Engineer: A tryptophan sits midway along a helix in this site on TnpV, from Collinsella intestinalis.

The target is: MAKFVTSRPFSGVRQIKFEQLLETNPEWVAQVSERELEDYLYALEKRYQDRCHQLVEENWEKVLAADPTVQGTATAITVGETISARAREIAMSELLEA

The starting nanobody is: QVQLVESGGGSVQAGGSLRLSCAASGVISSLLGMGWFRQAPGKQREFVAAILLRSGTTYYADSVKGRFTITRDNAKNTMYLQMDSLKPEDTAVYYCNAIRGRIDARAALYWGQGTQVTVSS

The two are predicted to dock like this:
């Protein structure tokens, strides 16, 4: 019980993964220290962020290769939000499978 | 939250060279790409060159390819446009721009104030 309530709540993807671990592997969560859990979740968050950056870069390369003028237009904002949303989706799916 | 400051513009004879600089400051860790656009009087702003900041991949308009080179100094957070073999048709105000699109920030588009380049015959 107390093991599943940390001294500070996690946020963002760390909280999402923590909640999944409580469902899927509660014995492991009960066995590790709070520091070990934090370190593990921060390492996974780092992987998630790096994966998002990679996906965003790859998709922007495709966009700019097709039409580099997009970088200077308001369309860049909409394209950027779409690319970022898709990157978060893919990277989140991968995070939850780890 | 990102400021872009251009410098290096001026007047030069046709066939000459200039190097433009664009210094980025503020919350720059989320910048994805930077580029140069230019606008001559009475014309629409047109693309000149761009660089993706992580990969270093570059893009050029056909009209400047082979004459202009975009580079970046990571240590100084500064982008450069080396302009060689300048022609009167290159006369314009040159604008630096940047796009923020890394995952930890909303997409945004930033512009500098512009720097004048004048190429005389």
């Amino acid at each position: 019980m107390a093991k599943f309530v940390t001294s500070r709540p996690f946020s963002g993807v760390r909280q999402i993964k923590f909640e999944q671990l409580l469902e899927t592997n509660p014995e492991w969560v009960a066995q590790v220290s709070e520091r070990e859990l934090e370190d593990y979740l921060y390492a996974l968050e780092k992987r998630y962020q790096d994966r998002c950056h990679q996906l965003v870069e790859e998709n922007w390369e495709k966009v700019l290769a097709a039409d580099p003028t997009v970088q200077g237009t308001a369309t860049a904002i909409t394209v950027g939000e779409t690319i970022s949303a898709r990157a978060r989706e893919i990277a989140m799916s991968e995070l939850l499978e780890a | 939250q990102v400021q872009l400051v251009e410098s290096g513009g001026g007047s030069v004879q046709a066939g000459g060279s200039l190097r433009l600089s664009c210094a980025a400051s503020g919350v720059i860790s989320s910048l994805l790409g930077m580029g140069w656009f230019r606008q001559a009087p009475g014309k629409q702003r047109e693309f000149v060159a761009a660089i993706l900041l992580r990969s270093g991949t570059t893009y050029y308009a056909d009209s400047v390819k082979g004459r202009f080179t975009i580079t970046r100094d990571n240590a100084k957070n500064t982008m450069y446009l080396q302009m060689d073999s300048l022609k009167p048709e290159d006369t314009a105000v040159y604008y630096c721009n940047a796009i923020r699109g890394r995952i930890d920030a909303r997409a945004a588009l930033y512009w500098g104030q512009g720097t004048q380049v004048t190429v005389s015959s």

Analyst: That is the target's W60, numbering each chain sequentially. All structures and binding effects here are model predictions, not experimental findings.

Engineer: Does G33->S in CDR1 favour or disfavour complex formation?

Analyst: It is predicted to favour it greatly. Glycine only grazes target Q71, whereas serine hydrogen-bonds to W60 and Q71 and makes a backbone bond to Q71, which binder M34 loses. A small hydroxyl seems to suit these polar groups. This becomes the best design so far.

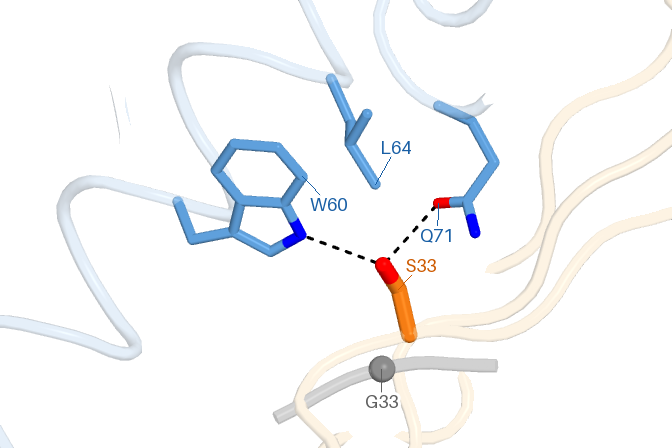
G33->S beside target W60, L64 and Q71, with the old side chain gray, the new orange and target residues blue. These views use one predicted model apiece and draw its polar contacts as dashes; the text follows the consensus of the predictions, so the two can differ.

Engineer: What does L52->I + N97->P do to affinity?

Analyst: It sharply reduces predicted affinity, leaving no reliable pose. L52 in CDR2 lay against target E61 and L64, and N97 in CDR3 hydrogen-bonded to Q71. Proline lacks that amide side chain, though either mutation could be responsible.

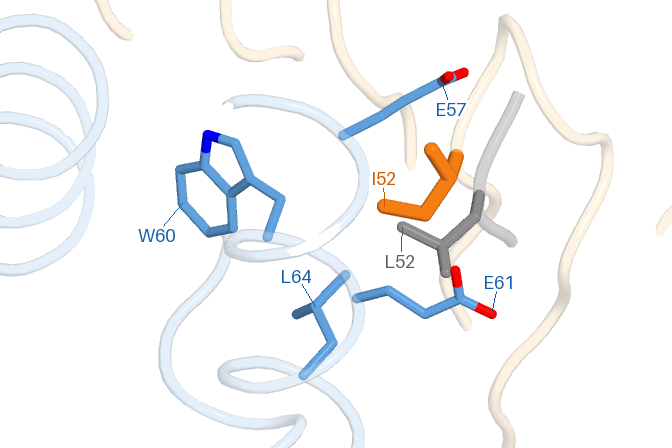
L52->I near target E61 and L64.

Engineer: Is L52->F + Y59->Q a poorer binder than the best design so far?

Analyst: Yes, far poorer in prediction, with no dependable placement. Phenylalanine may crowd L52's spot, or glutamine may fail to replace the CDR2 tyrosine's ring against target L64, A65 and P68.

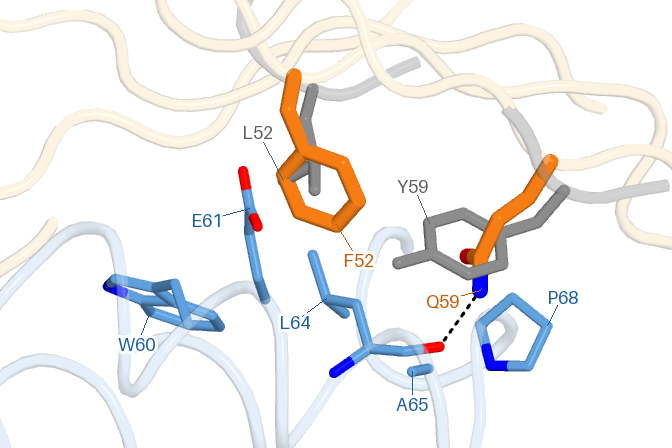
L52->F + Y59->Q near target E61, L64 and P68.

Engineer: Characterise the outcome of S33->R.

Analyst: Modelled binding is severely impaired, and the complex cannot be placed confidently. Arginine is probably too long for serine's niche by target W60 and Q71.

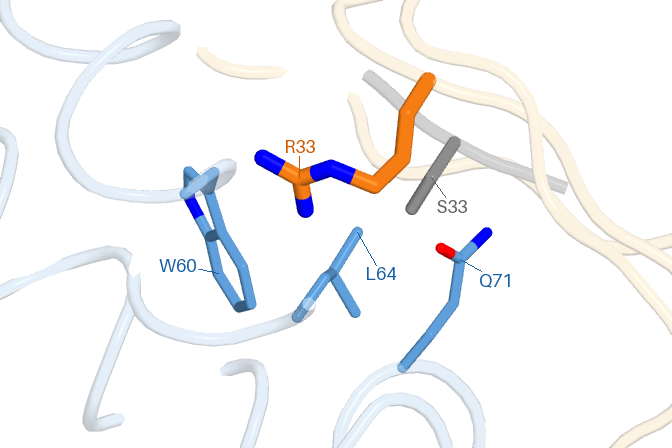
S33->R near target W60 and Q71.

Engineer: How does M34->F + S55->D change binding?

Analyst: It leaves predicted binding about as is. Either residue at CDR1 position 34 only brushes target Q71. The CDR2 aspartate brings like charge near target E61, without evident net cost.

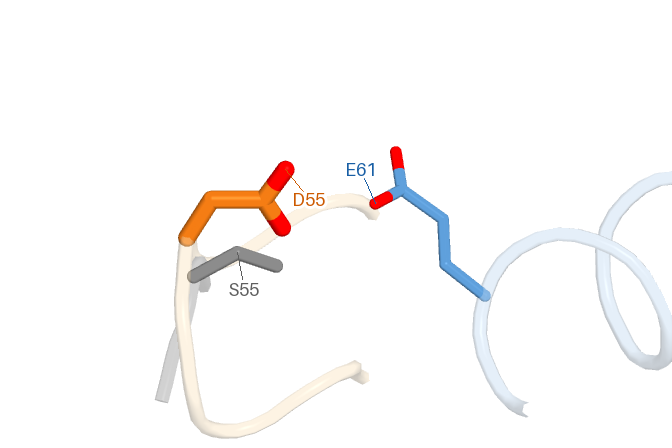
S55->D beside target E61.

Engineer: Where does I103->L land relative to the best design so far?

Analyst: On par, as computed. This CDR3 residue keeps target C52 and trades H53 for V56, S84 and R88, suggesting either hydrophobic shape serves.

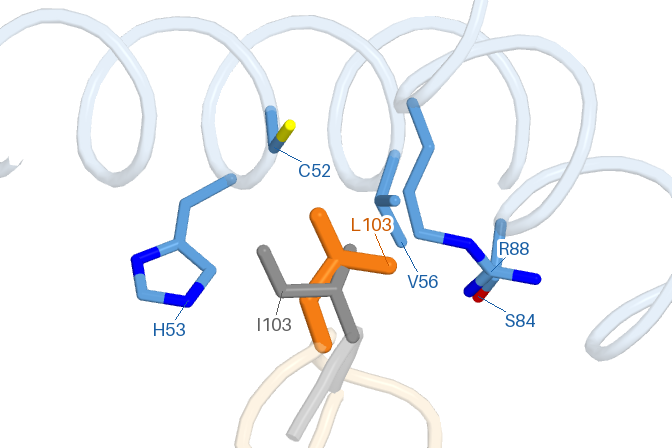
I103->L among target C52, H53, V56 and R88.

Engineer: Is the complex favoured or disfavoured by Y59->N + I99->W?

Analyst: Disfavoured, the model says. Asparagine keeps target P68 but loses L64 and A65. The CDR3 tryptophan adds G80 and a bond to A76's backbone, yet binder L32 leaves W60 and S33 loses its backbone bond to Q71. Lost ring contact or crowding could explain it.

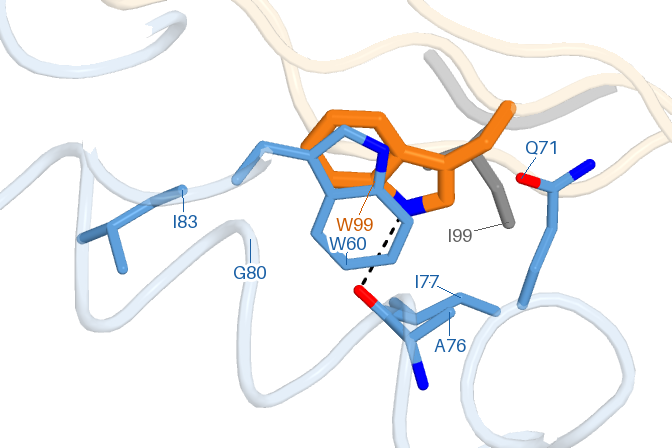
I99->W among target W60, Q71, A76 and G80.

Engineer: What happens to affinity with R102->D + A107->W in CDR3?

Analyst: Predicted affinity rises. Arginine only skimmed target S84; aspartate hydrogen-bonds to H53 and, through its backbone, S84. Tryptophan keeps alanine's contacts with I77, G80 and E81, reaches V56 and W60, and bonds to S84 and G80's backbone. It plausibly fills space between the helices, though the credit belongs to the pair. Both join S33 in the best design so far.

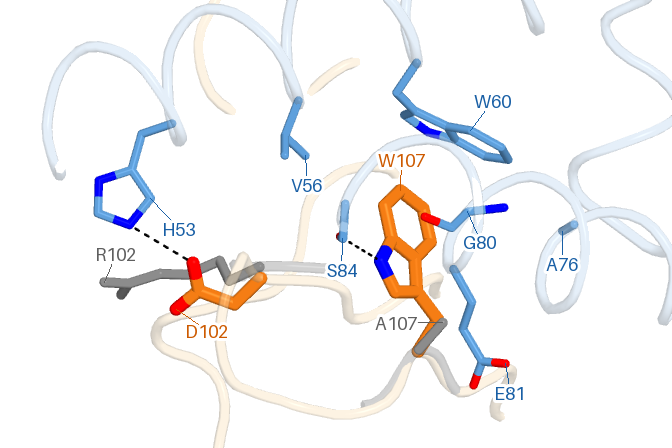
R102->D + A107->W among target H53, W60, G80 and S84.

Engineer: Is D102->P + W107->A a poorer binder?

Analyst: Yes, it is expected to be poorer. Proline rests against target G80, E81 and S84 but forfeits the H53 bond, while alanine gives up V56, W60 and G80. Either loss may matter.

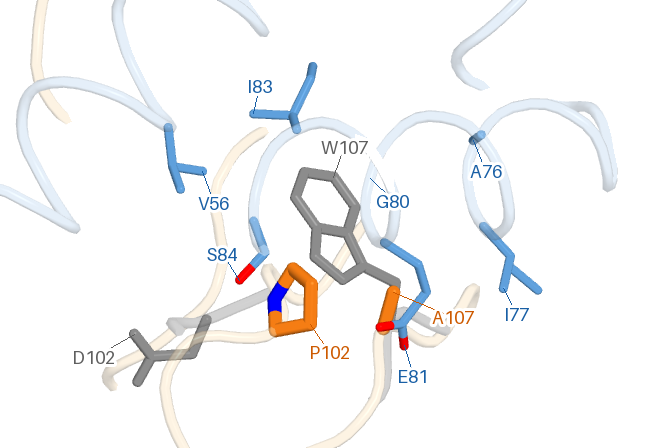
D102->P + W107->A near target V56, G80 and S84.

Engineer: How would you characterise L32->F + A98->G?

Analyst: Impaired binding, by prediction. The CDR1 phenylalanine adds target V56 to W60, and position 98 stays marginal. However, binder R54 loses its salt bridge to E57 and L52 leaves L64, perhaps because extra bulk or a looser CDR3 shifts the fit.

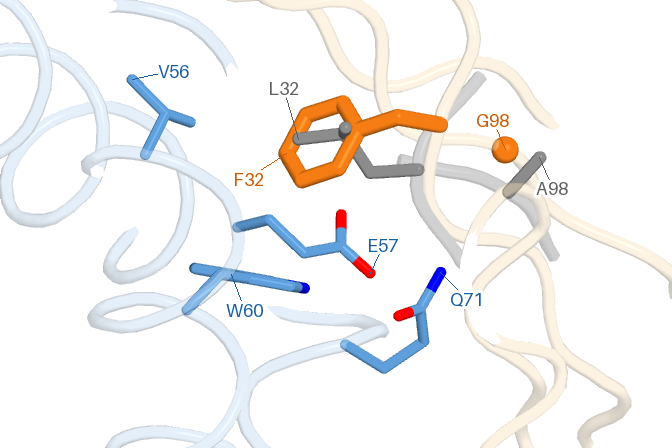
L32->F + A98->G near target V56, W60 and Q71.

Engineer: Briefly, how does G101->F change binding?

Analyst: Computed binding stays about the same. This CDR3 glycine had no steady contact, and the ring meets target H53, V56 and S84. Binder D102 loses its backbone bond to S84, so gains and losses may cancel.

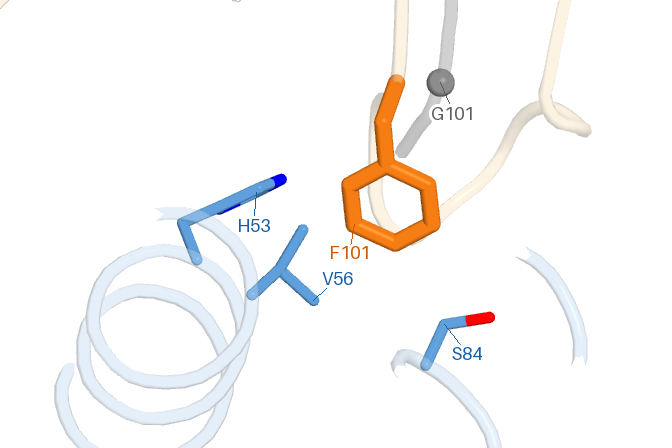
G101->F against target H53, V56 and S84.

Engineer: Where does S55->T + G101->F land?

Analyst: Level with the best design so far, in prediction. The ring makes the same trade, and threonine, like serine, hardly reaches target E61.

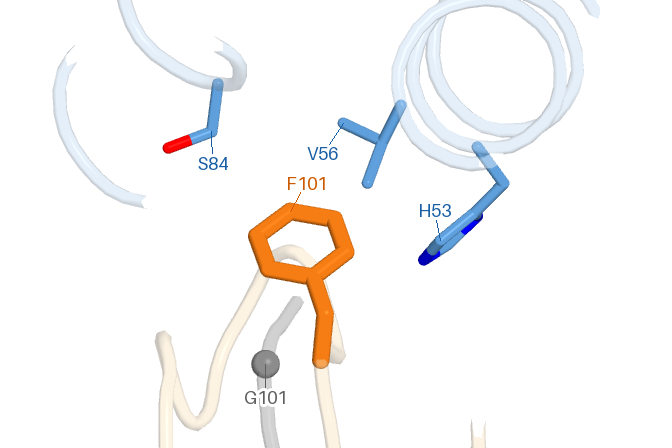
G101->F near target H53, V56 and S84.

Engineer: Does L52->V + T57->K in CDR2 favour or disfavour the complex?

Analyst: Neither, according to the model. Valine swaps target L64 for E57, and lysine leans against E61, which threonine merely grazed. Despite their opposite charges, no salt bridge appears.

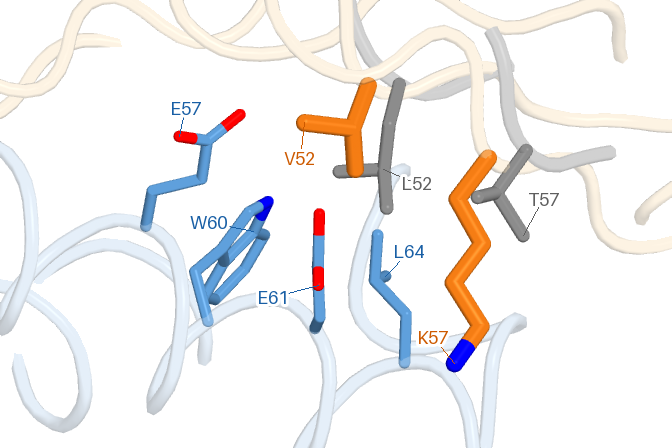
L52->V + T57->K near target E57, E61 and L64.

Engineer: What does M34->N + L109->S do to affinity?

Analyst: It leaves expected affinity roughly alone. Position 34 stays peripheral. The CDR3 serine gives up leucine's packing against target G72, T73 and I77, so that contact appears dispensable.

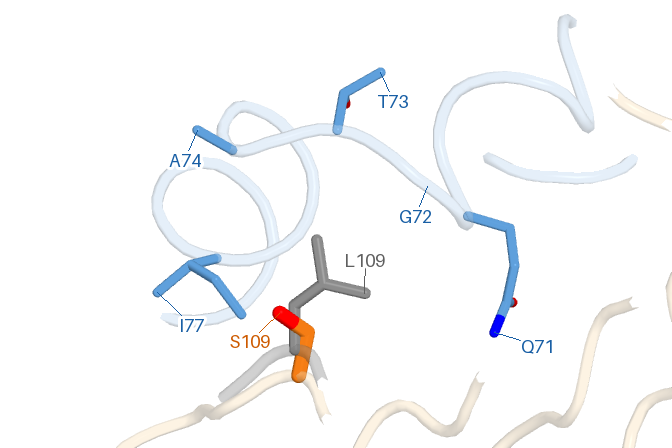
L109->S near target G72, T73 and I77.

Engineer: Does S33->L + I99->L bind more poorly?

Analyst: Yes, as modelled. L33 touches target W60, L64 and Q71 but loses serine's hydrogen bonds, and L99 exchanges Q71 for A76. Binder R54's salt bridge also goes. Hydrophobic contact seems a poor substitute for those bonds, though the mutations are not separated.

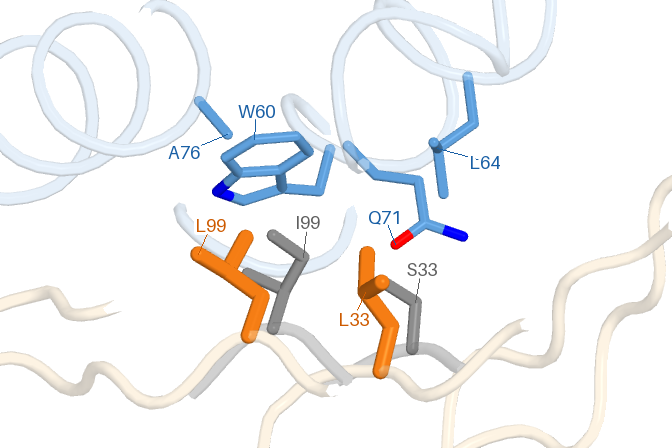
S33->L + I99->L among target W60, L64, Q71 and A76.

Engineer: Characterise I103->P + W107->R.

Analyst: Predicted binding is impaired. Proline keeps isoleucine's contacts and adds target V56. Arginine still reaches W60, I77 and G80 but loses V56 and tryptophan's hydrogen bonds. It may fill the space less well, or proline may distort the loop.

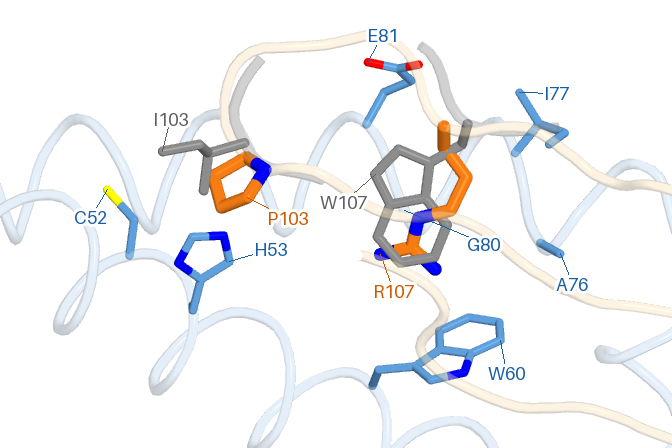
I103->P + W107->R near target C52, W60, I77 and G80.

Engineer: How does I99->D + D102->A alter binding?

Analyst: It erodes predicted binding heavily. D99 bonds to target G72's backbone but loses Q71, and A102 loses the H53 and S84 bonds. Binder S33 and N97 each lose a bond to Q71 too. Charge against W60's ring may be costly, though this pair cannot prove it.

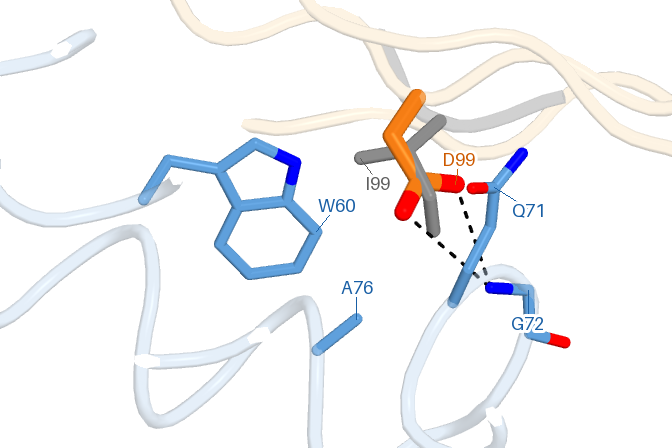
I99->D near target W60, Q71 and G72.

Engineer: Which design is best overall?

Analyst: The one carrying G33->S + R102->D + A107->W, with a confident modelled interface and far better predicted binding than the start.

Its sequence is: QVQLVESGGGSVQAGGSLRLSCAASGVISSLLSMGWFRQAPGKQREFVAAILLRSGTTYYADSVKGRFTITRDNAKNTMYLQMDSLKPEDTAVYYCNAIRGDIDARWALYWGQGTQVTVSS

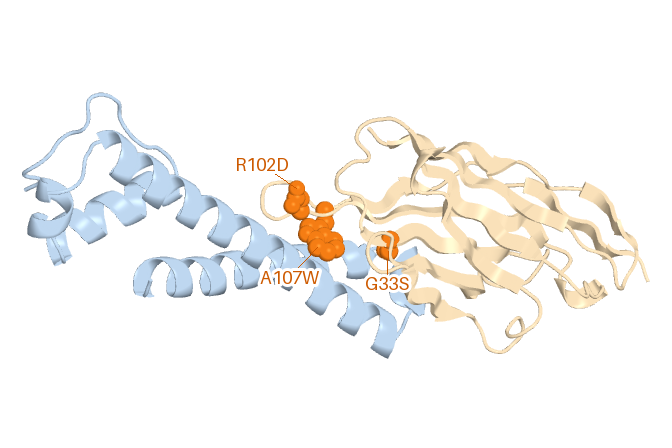
The final complex, with the target pale blue, the binder pale orange and changed side chains as orange spheres.

Engineer: What does this target want from a binder?

Analyst: The predictions favour small hydrogen-bonding residues around target W60 and Q71: serine at binder position 33, the clearest single gain, with N97 nearby. They favour aliphatic L32 and I99 against W60, Y59's ring over L64 and P68, and W107 between the helices, together with D102 bonding to H53. Positions 34, 55, 101, 103 and 109 tolerate the changes tried.

They argue against arginine at 33 and, on evidence from paired mutations only, against leucine there, bulk or charge at 99, proline at 97, and removing the rings at 59 or 107.